Mutating a nanobody against a Vibrio nuclear transport factor 2 family protein

Target, the Vibrio nuclear transport factor 2 family protein: MTSKEVRKPEFLALLDELHNAMVAVDINRLDDMLEDDYSLHHITGYEQPKREWFDVMIDHSFDYHNIRVNTDSLVLAISGSGNSAIVSGKGIFDATINGMHSPWRLEFTHEWYYHITGWRLVCSRYRSY

Starting nanobody, numbered sequentially along the chain: QVQLQESGGGLVQAGGSLRLSCAASGNIGIILETGWYRQAPGKEREFVAGINWNDFTTYADSVKGRFTISRDNAKNTVYLQMNSLKPEDTAVYYCAVLYSSRGRLGRPDVYWGQGTQVTVSS

Modelled complex:
């Protein structure tokens, strides 16, 4: 049984890597981190496919300038088998979304699944707070 | 789709006040966030204030303490109360909304108003 204290630094590192890749538009890194059928669930409930999300980052329709996570808000839940994890938290996403630049207040929920090649992101869900 | 009409602009002396309105009409779906932006001649459009679905308000540092954003859901209208106006507040003020159609999982999109001129004389 893995302690949450031992596993939390690992997921903090994954979260940082994810957010840094989003800001950098590092599509190759994102592709490696995300499952092939990954989807981003917007606060409207729109389920954006992985490739569409990449396209809007490349053309800067979704342009992430800076992401600041409230580390005190982070919650980690790991399944009994240890093969899936949910990381949720709150942050300020300074971003331009379809021309509207705002400091978006978003609560995220990231679902991770463990593969022999490492953890990969299954889906992300966002809500405003 | 949704239509936005700004009003309340005009000419005012430094230290004065104005209240801008952004009225939404038409096929009103879900407005996830409303923002006020401004653009002075020769400058880029800049964020002024925003109000999100949860009524959380955010302000640019340059207006914090002087401007207040609020919402009247019964009138589908967002307001920007501007107090202690300065000549540097002179700009065309625009409202914008992040909007999604009601009753479907549609992509969020952004709609802009046409703008209202605010001129602050010294």
């Amino acid at each position: 049984m893995t302690s949450k204290e031992v596993r939390k630094p690992e997921f903090l590192a994954l979260l940082d890597e994810l957010h840094n890749a989003m800001v950098a538009v590092d599509i190759n890194r994102l592709d490696d981190m995300l499952e092939d059928d990954y989807s981003l669930h917007h606060i409207t409930g729109y389920e954006q496919p992985k490739r569409e999300w990449f396209d809007v980052m490349i053309d800067h329709s979704f342009d992430y300038h800076n992401i600041r996570v409230n580390t005190d808000s982070l919650v980690l839940a790991i399944s009994g088998s240890g093969n899936s994890a949910i990381v949720s938290g709150k942050g300020i996403f300074d971003a331009t979304i379809n021309g509207m630049h705002s400091p978006w207040r978003l609560e995220f929920t990231h679902e991770w699944y463990y593969h022999i090649t490492g953890w990969r992101l299954v889906c992300s869900r966002y809500r405003s707070y | 789709q949704v239509q936005l009409q700004e009003s309340g602009g005009g000419l005012v002396q430094a230290g004065g006040s104005l209240r801008l309105s952004c009225a939404a009409s038409g096929n009103i779906g879900i407005i996830l966030e409303t923002g006020w932006y401004r653009q002075a001649p020769g400058k880029e459009r800049e964020f002024v204030a925003g109000i999100n679905w949860n009524d959380f308000t955010t302000y640019a540092d340059s207006v914090k303490g002087r401007f207040t954003i609020s919402r009247d859901n019964a009138k589908n209208t967002v307001y920007l109360q501007m107090n202690s106006l300065k000549p540097e507040d002179t700009a065309v003020y625009y409202c914008a909304v992040l909007y999604s159609s009601r009753g479907r999982l549609g992509r969020p999109d952004v709609y802009w108003g046409q703008g209202t001129q605010v001129t602050v004389s010294s």

All structures and binding effects here are predictions from computer-modelled interfaces, not measurements.

Design 1. R107Y and P108R alter CDR3. The binder's Arg107 lies against target Tyr46 and forms a salt bridge with Glu52. Its Pro108 rests on target His42 and Thr44 and hydrogen-bonds through its backbone to Asn98. In what direction, if any, would these mutations move binding? Prediction: Sharply downward. No reliable bound structure emerges. Losing the charge pair or the rigid proline could be responsible. The starting nanobody remains the incumbent, the best design so far.

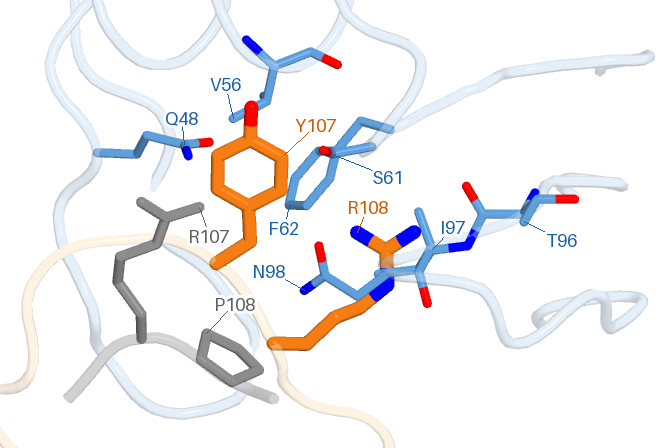
R107Y and P108R laid onto the earlier pose near target Gln48, Phe62 and Asn98, with old side chains gray, new ones orange and target residues blue. These views use one predicted model apiece and draw its polar contacts as dashes; only those that persist from model to model count as bonds in the text.

Design 2. L98I and G106Y are also in CDR3, where Leu98 contacts target Trp104 and Gly106 only grazes target Thr44 and Tyr46. Is binding diminished in this variant? Prediction: Yes, greatly. Ile98 touches target Met100 and Trp104, Tyr106 packs against and makes a backbone hydrogen bond to target Tyr46, and the binder's Trp112 reaches Met100. These added contacts do not explain the decline, and neither mutation can be singled out.

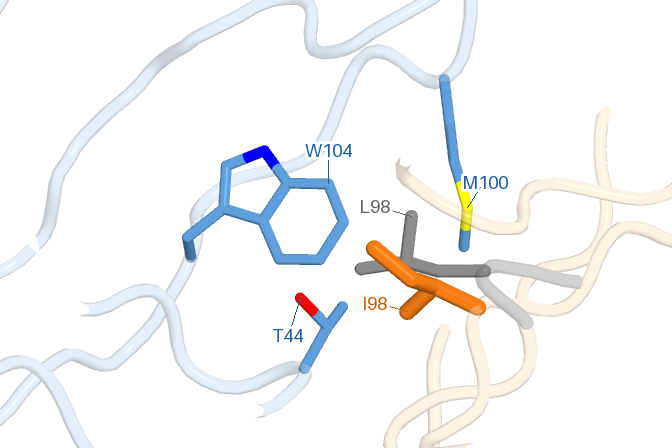
L98I with target Thr44, Met100 and Trp104.

Design 3. F56W replaces a CDR2 ring that lies against target Arg105, and P108N replaces the proline beside target His42, Thr44 and Asn98. What does the pair do to affinity? Prediction: Lowers it greatly. The model cannot place this variant with confidence. Tryptophan may be too bulky, or asparagine may loosen CDR3.

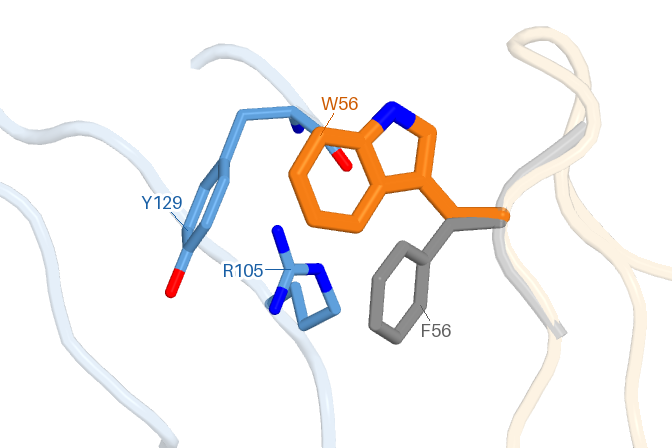
F56W laid onto the earlier pose, with target Arg105 and Tyr129.

Design 4. L98D and L105M change two CDR3 leucines. Leu98 sits on target Trp104, while Leu105 just brushes target Gly45 and Tyr46. Is this variant worse at binding than the incumbent? Prediction: Yes, far worse. Its docking is uncertain. Burying a negative charge against tryptophan is a plausible cost, though the methionine may contribute.

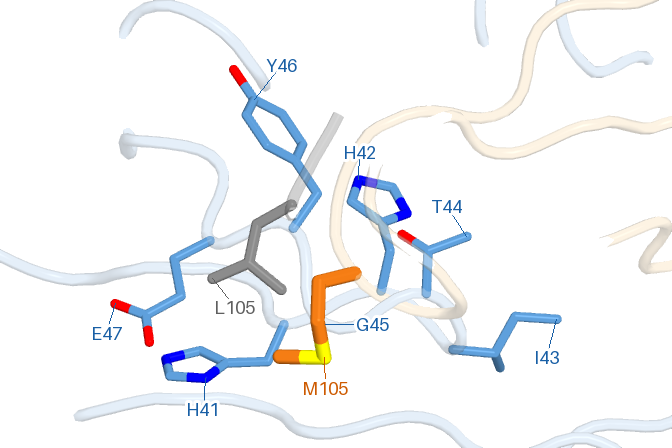
L105M laid onto the earlier pose, along target His41 to Glu47.

Design 5. F56D exchanges the CDR2 ring on target Arg105 for a short acidic side chain. Which way, if any, would binding move? Prediction: Downward. Asp56 forms no salt bridge with Arg105 and touches target Tyr129 instead. The binder's Asn54 loses its packing on Tyr129, while its Phe47 picks up target Ser102. An opposite charge apparently cannot replace a flat ring against this arginine.

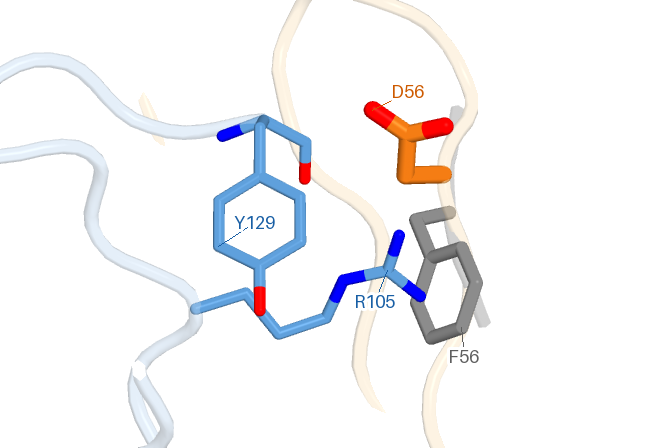
F56D with target Arg105 and Tyr129.

Design 6. F56L puts a nonaromatic hydrophobic residue in place of the same ring on target Arg105. Is binding diminished? Prediction: Yes, greatly. Leu56 still reaches Arg105, but the binder's Asn54 again slips off target Tyr129. Hydrophobicity alone seems insufficient. An aromatic face can attract arginine's positive charge, and this one may also help position CDR2.

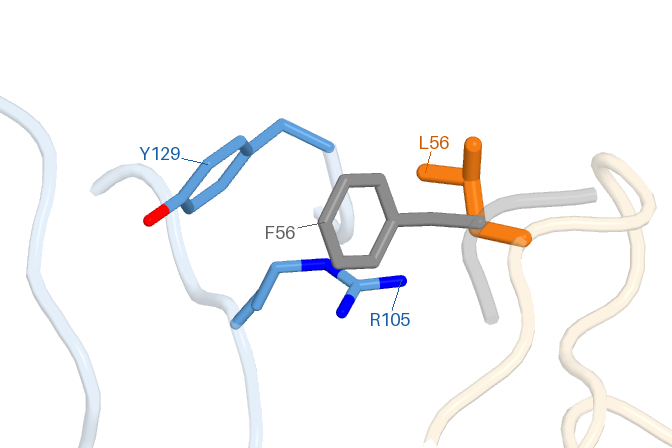
F56L with target Arg105 and Tyr129.

Design 7. F56E and P108Q put polar side chains where the binder's phenylalanine meets target Arg105 and its proline meets target His42, Thr44 and Asn98. What happens to affinity? Prediction: It falls steeply. No dependable complex is obtained. The result fits the earlier losses on removing Phe56, but the share due to glutamine is unknown.

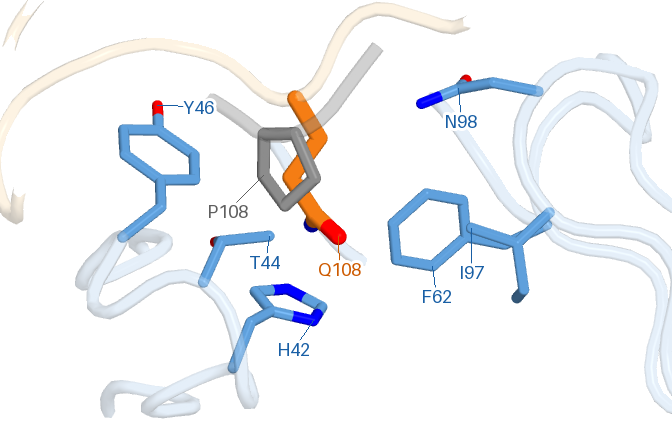
P108Q with target His42, Thr44, Tyr46, Phe62, Ile97 and Asn98.

Design 8. I30F changes a CDR1 residue with no lasting target contact, and L105G removes the CDR3 side chain that skims target Gly45 and Tyr46. Is this variant a worse binder than the incumbent? Prediction: No, it is better. Phe30 makes no lasting contact either, but Gly105 forms a backbone-to-backbone hydrogen bond with target Thr44. Glycine's flexibility may let the loop settle closer, although an indirect effect of Phe30 cannot be excluded. Both mutations are carried forward in the new incumbent.

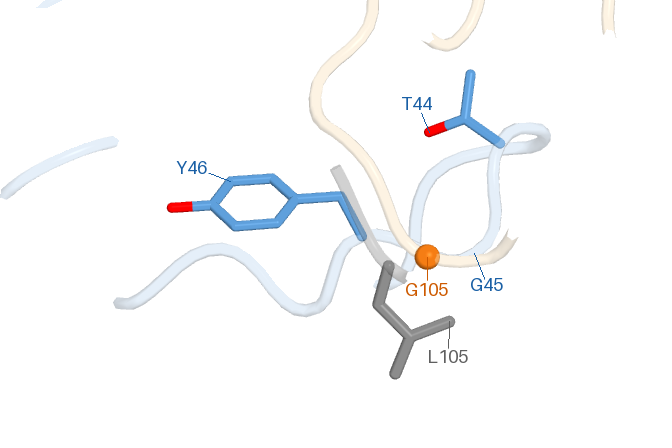
L105G with target Thr44, Gly45 and Tyr46.

Design 9. F56Y adds a hydroxyl to the CDR2 ring on target Arg105. L98I moves the branch point of a CDR3 side chain that now contacts target Ile43 as well as Trp104. In what direction, if any, would they move binding? Prediction: Sharply downward. The variant has no trustworthy placement, despite the conservative chemistry. L98I also appears in design 2, which suggests that leucine's shape matters, but it is not isolated in either design.

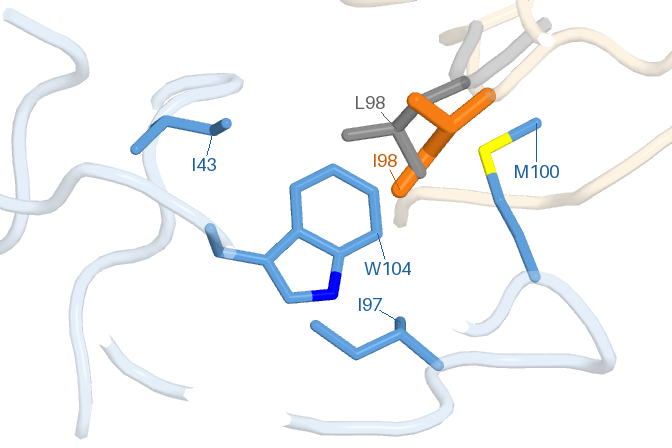
L98I with target Ile43, Ile97, Met100 and Trp104.

Design 10. N54Q lengthens a CDR2 amide by one carbon. In the incumbent, Asn54 hydrogen-bonds to the backbone of target Ser128 and leans on Tyr129. Is binding diminished? Prediction: Yes, greatly. Gln54 keeps the Tyr129 contact but loses the hydrogen bond. The binder's Trp53 now bonds to Ser128, its Phe56 touches Tyr129 and its Pro108 touches target Thr44. The longer side chain may force a less favorable arrangement at the end of the target chain.

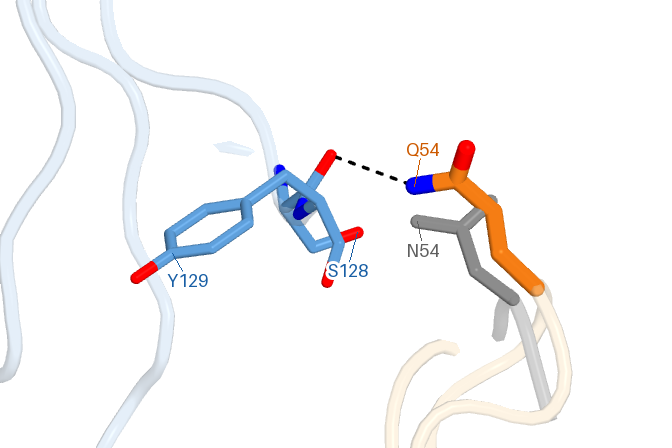
N54Q with target Ser128 and Tyr129.

Design 11. T58E places an acid in CDR2, where Thr58 rests on target Pro103. What does it do to affinity? Prediction: Lowers it. Glu58 keeps the Pro103 contact and adds packing and a salt bridge with target Arg105, but the binder's Asn54 loses its packing on target Tyr129. The new charge pair may not repay the cost of shedding water and disturbing the loop.

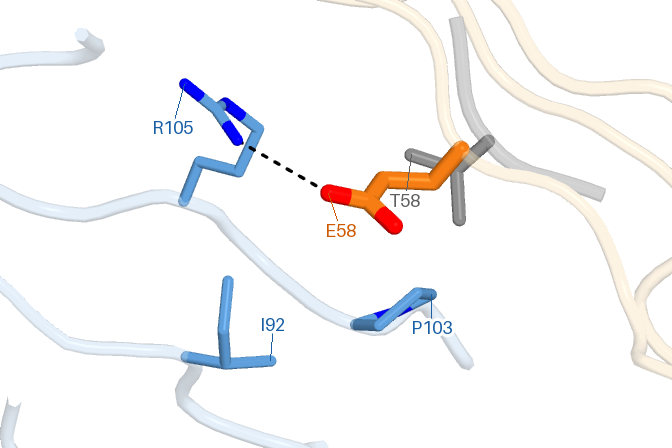
T58E with target Ile92, Pro103 and Arg105.

Design 12. N54Q, at the CDR2 contact with target Ser128 and Tyr129, is combined with V110G, which removes a CDR3 side chain lying on target Asn98 and Met100. Is this variant worse at binding than the incumbent? Prediction: Yes, far worse. The model settles on no convincing binding mode. Glycine gives up valine's hydrophobic surface, but N54Q alone already brings a large predicted loss, so the cost of V110G is unknown.

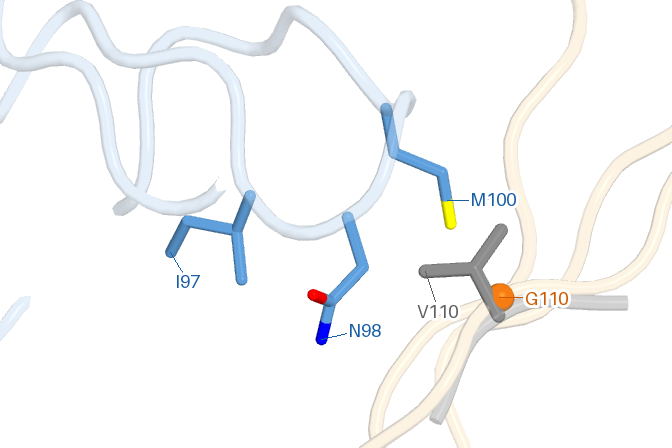
V110G with target Ile97, Asn98 and Met100.

Design 13. E33D shortens a CDR1 acid that hydrogen-bonds to target Ser102 and lies against Trp104. Which way, if any, would binding move? Prediction: Neither way; it stays about where it is. Asp33 keeps the Trp104 contact without the hydrogen bond, which suggests that this bond adds little. The incumbent retains Glu33.

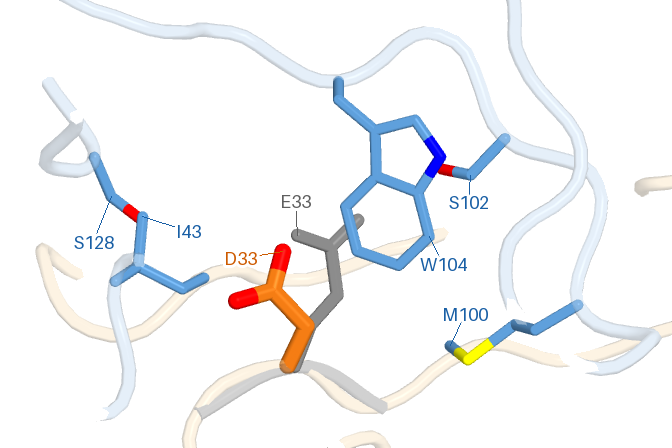
E33D with target Ile43, Met100, Ser102, Trp104 and Ser128.

Design 14. P108I replaces the CDR3 proline, which in the incumbent contacts target His42 and Tyr46 and makes a backbone hydrogen bond to Asn98. Is binding diminished? Prediction: Yes, greatly. Ile108 keeps His42 and the Asn98 bond, and trades Tyr46 for target Thr44 and Phe62. The binder's Ser100 gains a hydrogen bond to the Thr44 backbone, while its Gly105 loses one. Proline probably holds the loop in shape, which would also fit the paired mutations to arginine, asparagine and glutamine here.

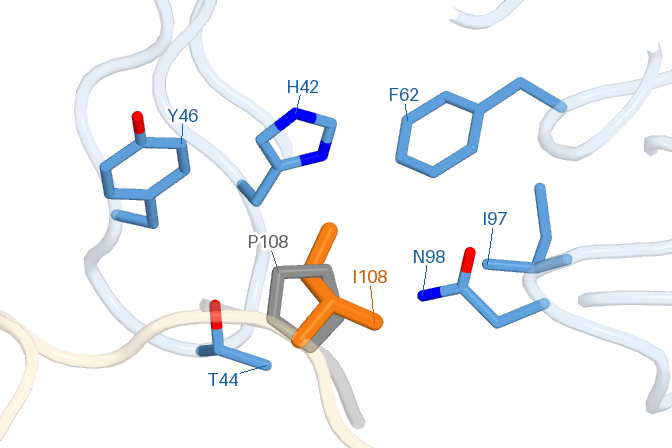
P108I with target His42, Thr44, Tyr46, Phe62, Ile97 and Asn98.

Design 15. N54Q and T58E come together in CDR2, where Asn54 meets target Ser128 and Tyr129 and Thr58 meets target Pro103. What does the combination do to affinity? Prediction: Lowers it, though less than N54Q alone does. Gln54 now keeps both the Ser128 backbone bond and the Tyr129 contact, and Glu58 touches Pro103 and forms its salt bridge with target Arg105. The binder's Trp53 and Phe56 also reach Ser128 and Tyr129, respectively. The restored bond may soften the loss, but the contacts do not explain why the variant still trails the incumbent.

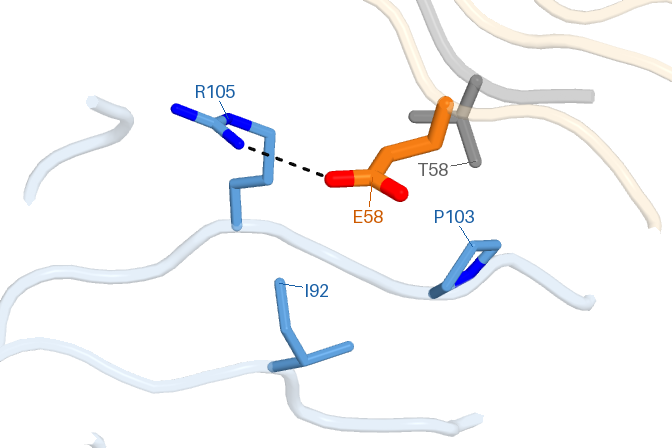
T58E with target Ile92, Pro103 and Arg105.

Design 16. D109E lengthens a CDR3 acid that makes only glancing contact with target Asn98. Is this variant a worse binder than the incumbent? Prediction: No, it is better. Glu109 has no persistent contact with the target, so the contacts do not account for the gain. An effect on loop shape is possible. This design becomes the incumbent.

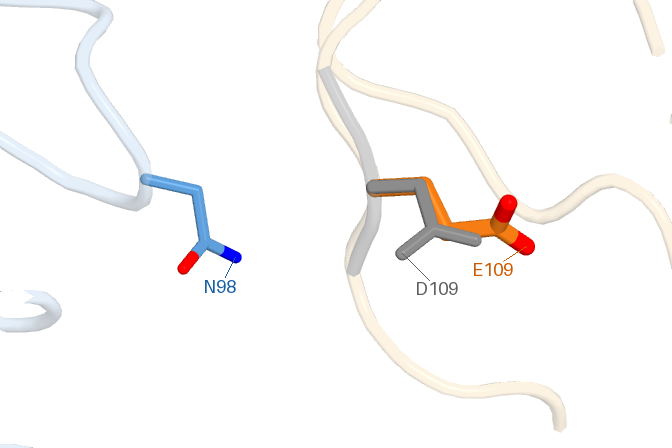
D109E with target Asn98.

The best design overall carries I30F, L105G and D109E. Its interface is modelled with confidence, and it is predicted to bind far better than the starting nanobody.

Final sequence: QVQLQESGGGLVQAGGSLRLSCAASGNIGFILETGWYRQAPGKEREFVAGINWNDFTTYADSVKGRFTISRDNAKNTVYLQMNSLKPEDTAVYYCAVLYSSRGRGGRPEVYWGQGTQVTVSS

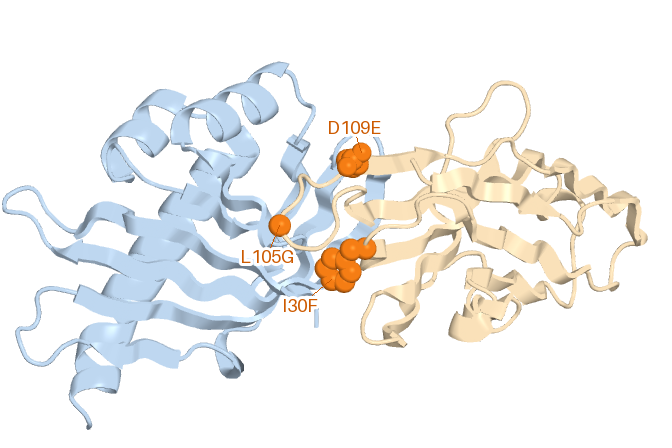
The whole final complex, with the target pale blue, the binder pale orange and side chains that differ from the start as orange spheres.

What does this target want from a binder? Along target His42 to Tyr46, the predictions favor a close-fitting CDR3 with proline at binder position 108. In the best design, binder Gly105 and Gly106 hydrogen-bond through their backbones to target Thr44, and Arg107 engages target Tyr46 and Glu52, although none of these three is tested alone. Around target Arg105, Ser128 and Tyr129, the predictions favor the original CDR2, with the aromatic ring of Phe56, the short amide of Asn54 and the small, neutral Thr58.

Target Ile43, Met100, Pro103 and Trp104 offer largely hydrophobic surface, covered in the model by binder Leu32, Tyr37, Phe47, Ala96, Leu98, Val110 and Trp112. Nonpolar or aromatic side chains look suitable there, but the evidence comes only from contacts and paired mutations. Position 33 accepts either acid.

The predictions argue against replacing Pro108 or Phe56, lengthening Asn54, or placing acids at 56 or 58 to pair with target Arg105. Extra contacts do not guarantee better predicted binding. The modelled gains come from positions that start with little or no target contact, while the established contact residues stay in place.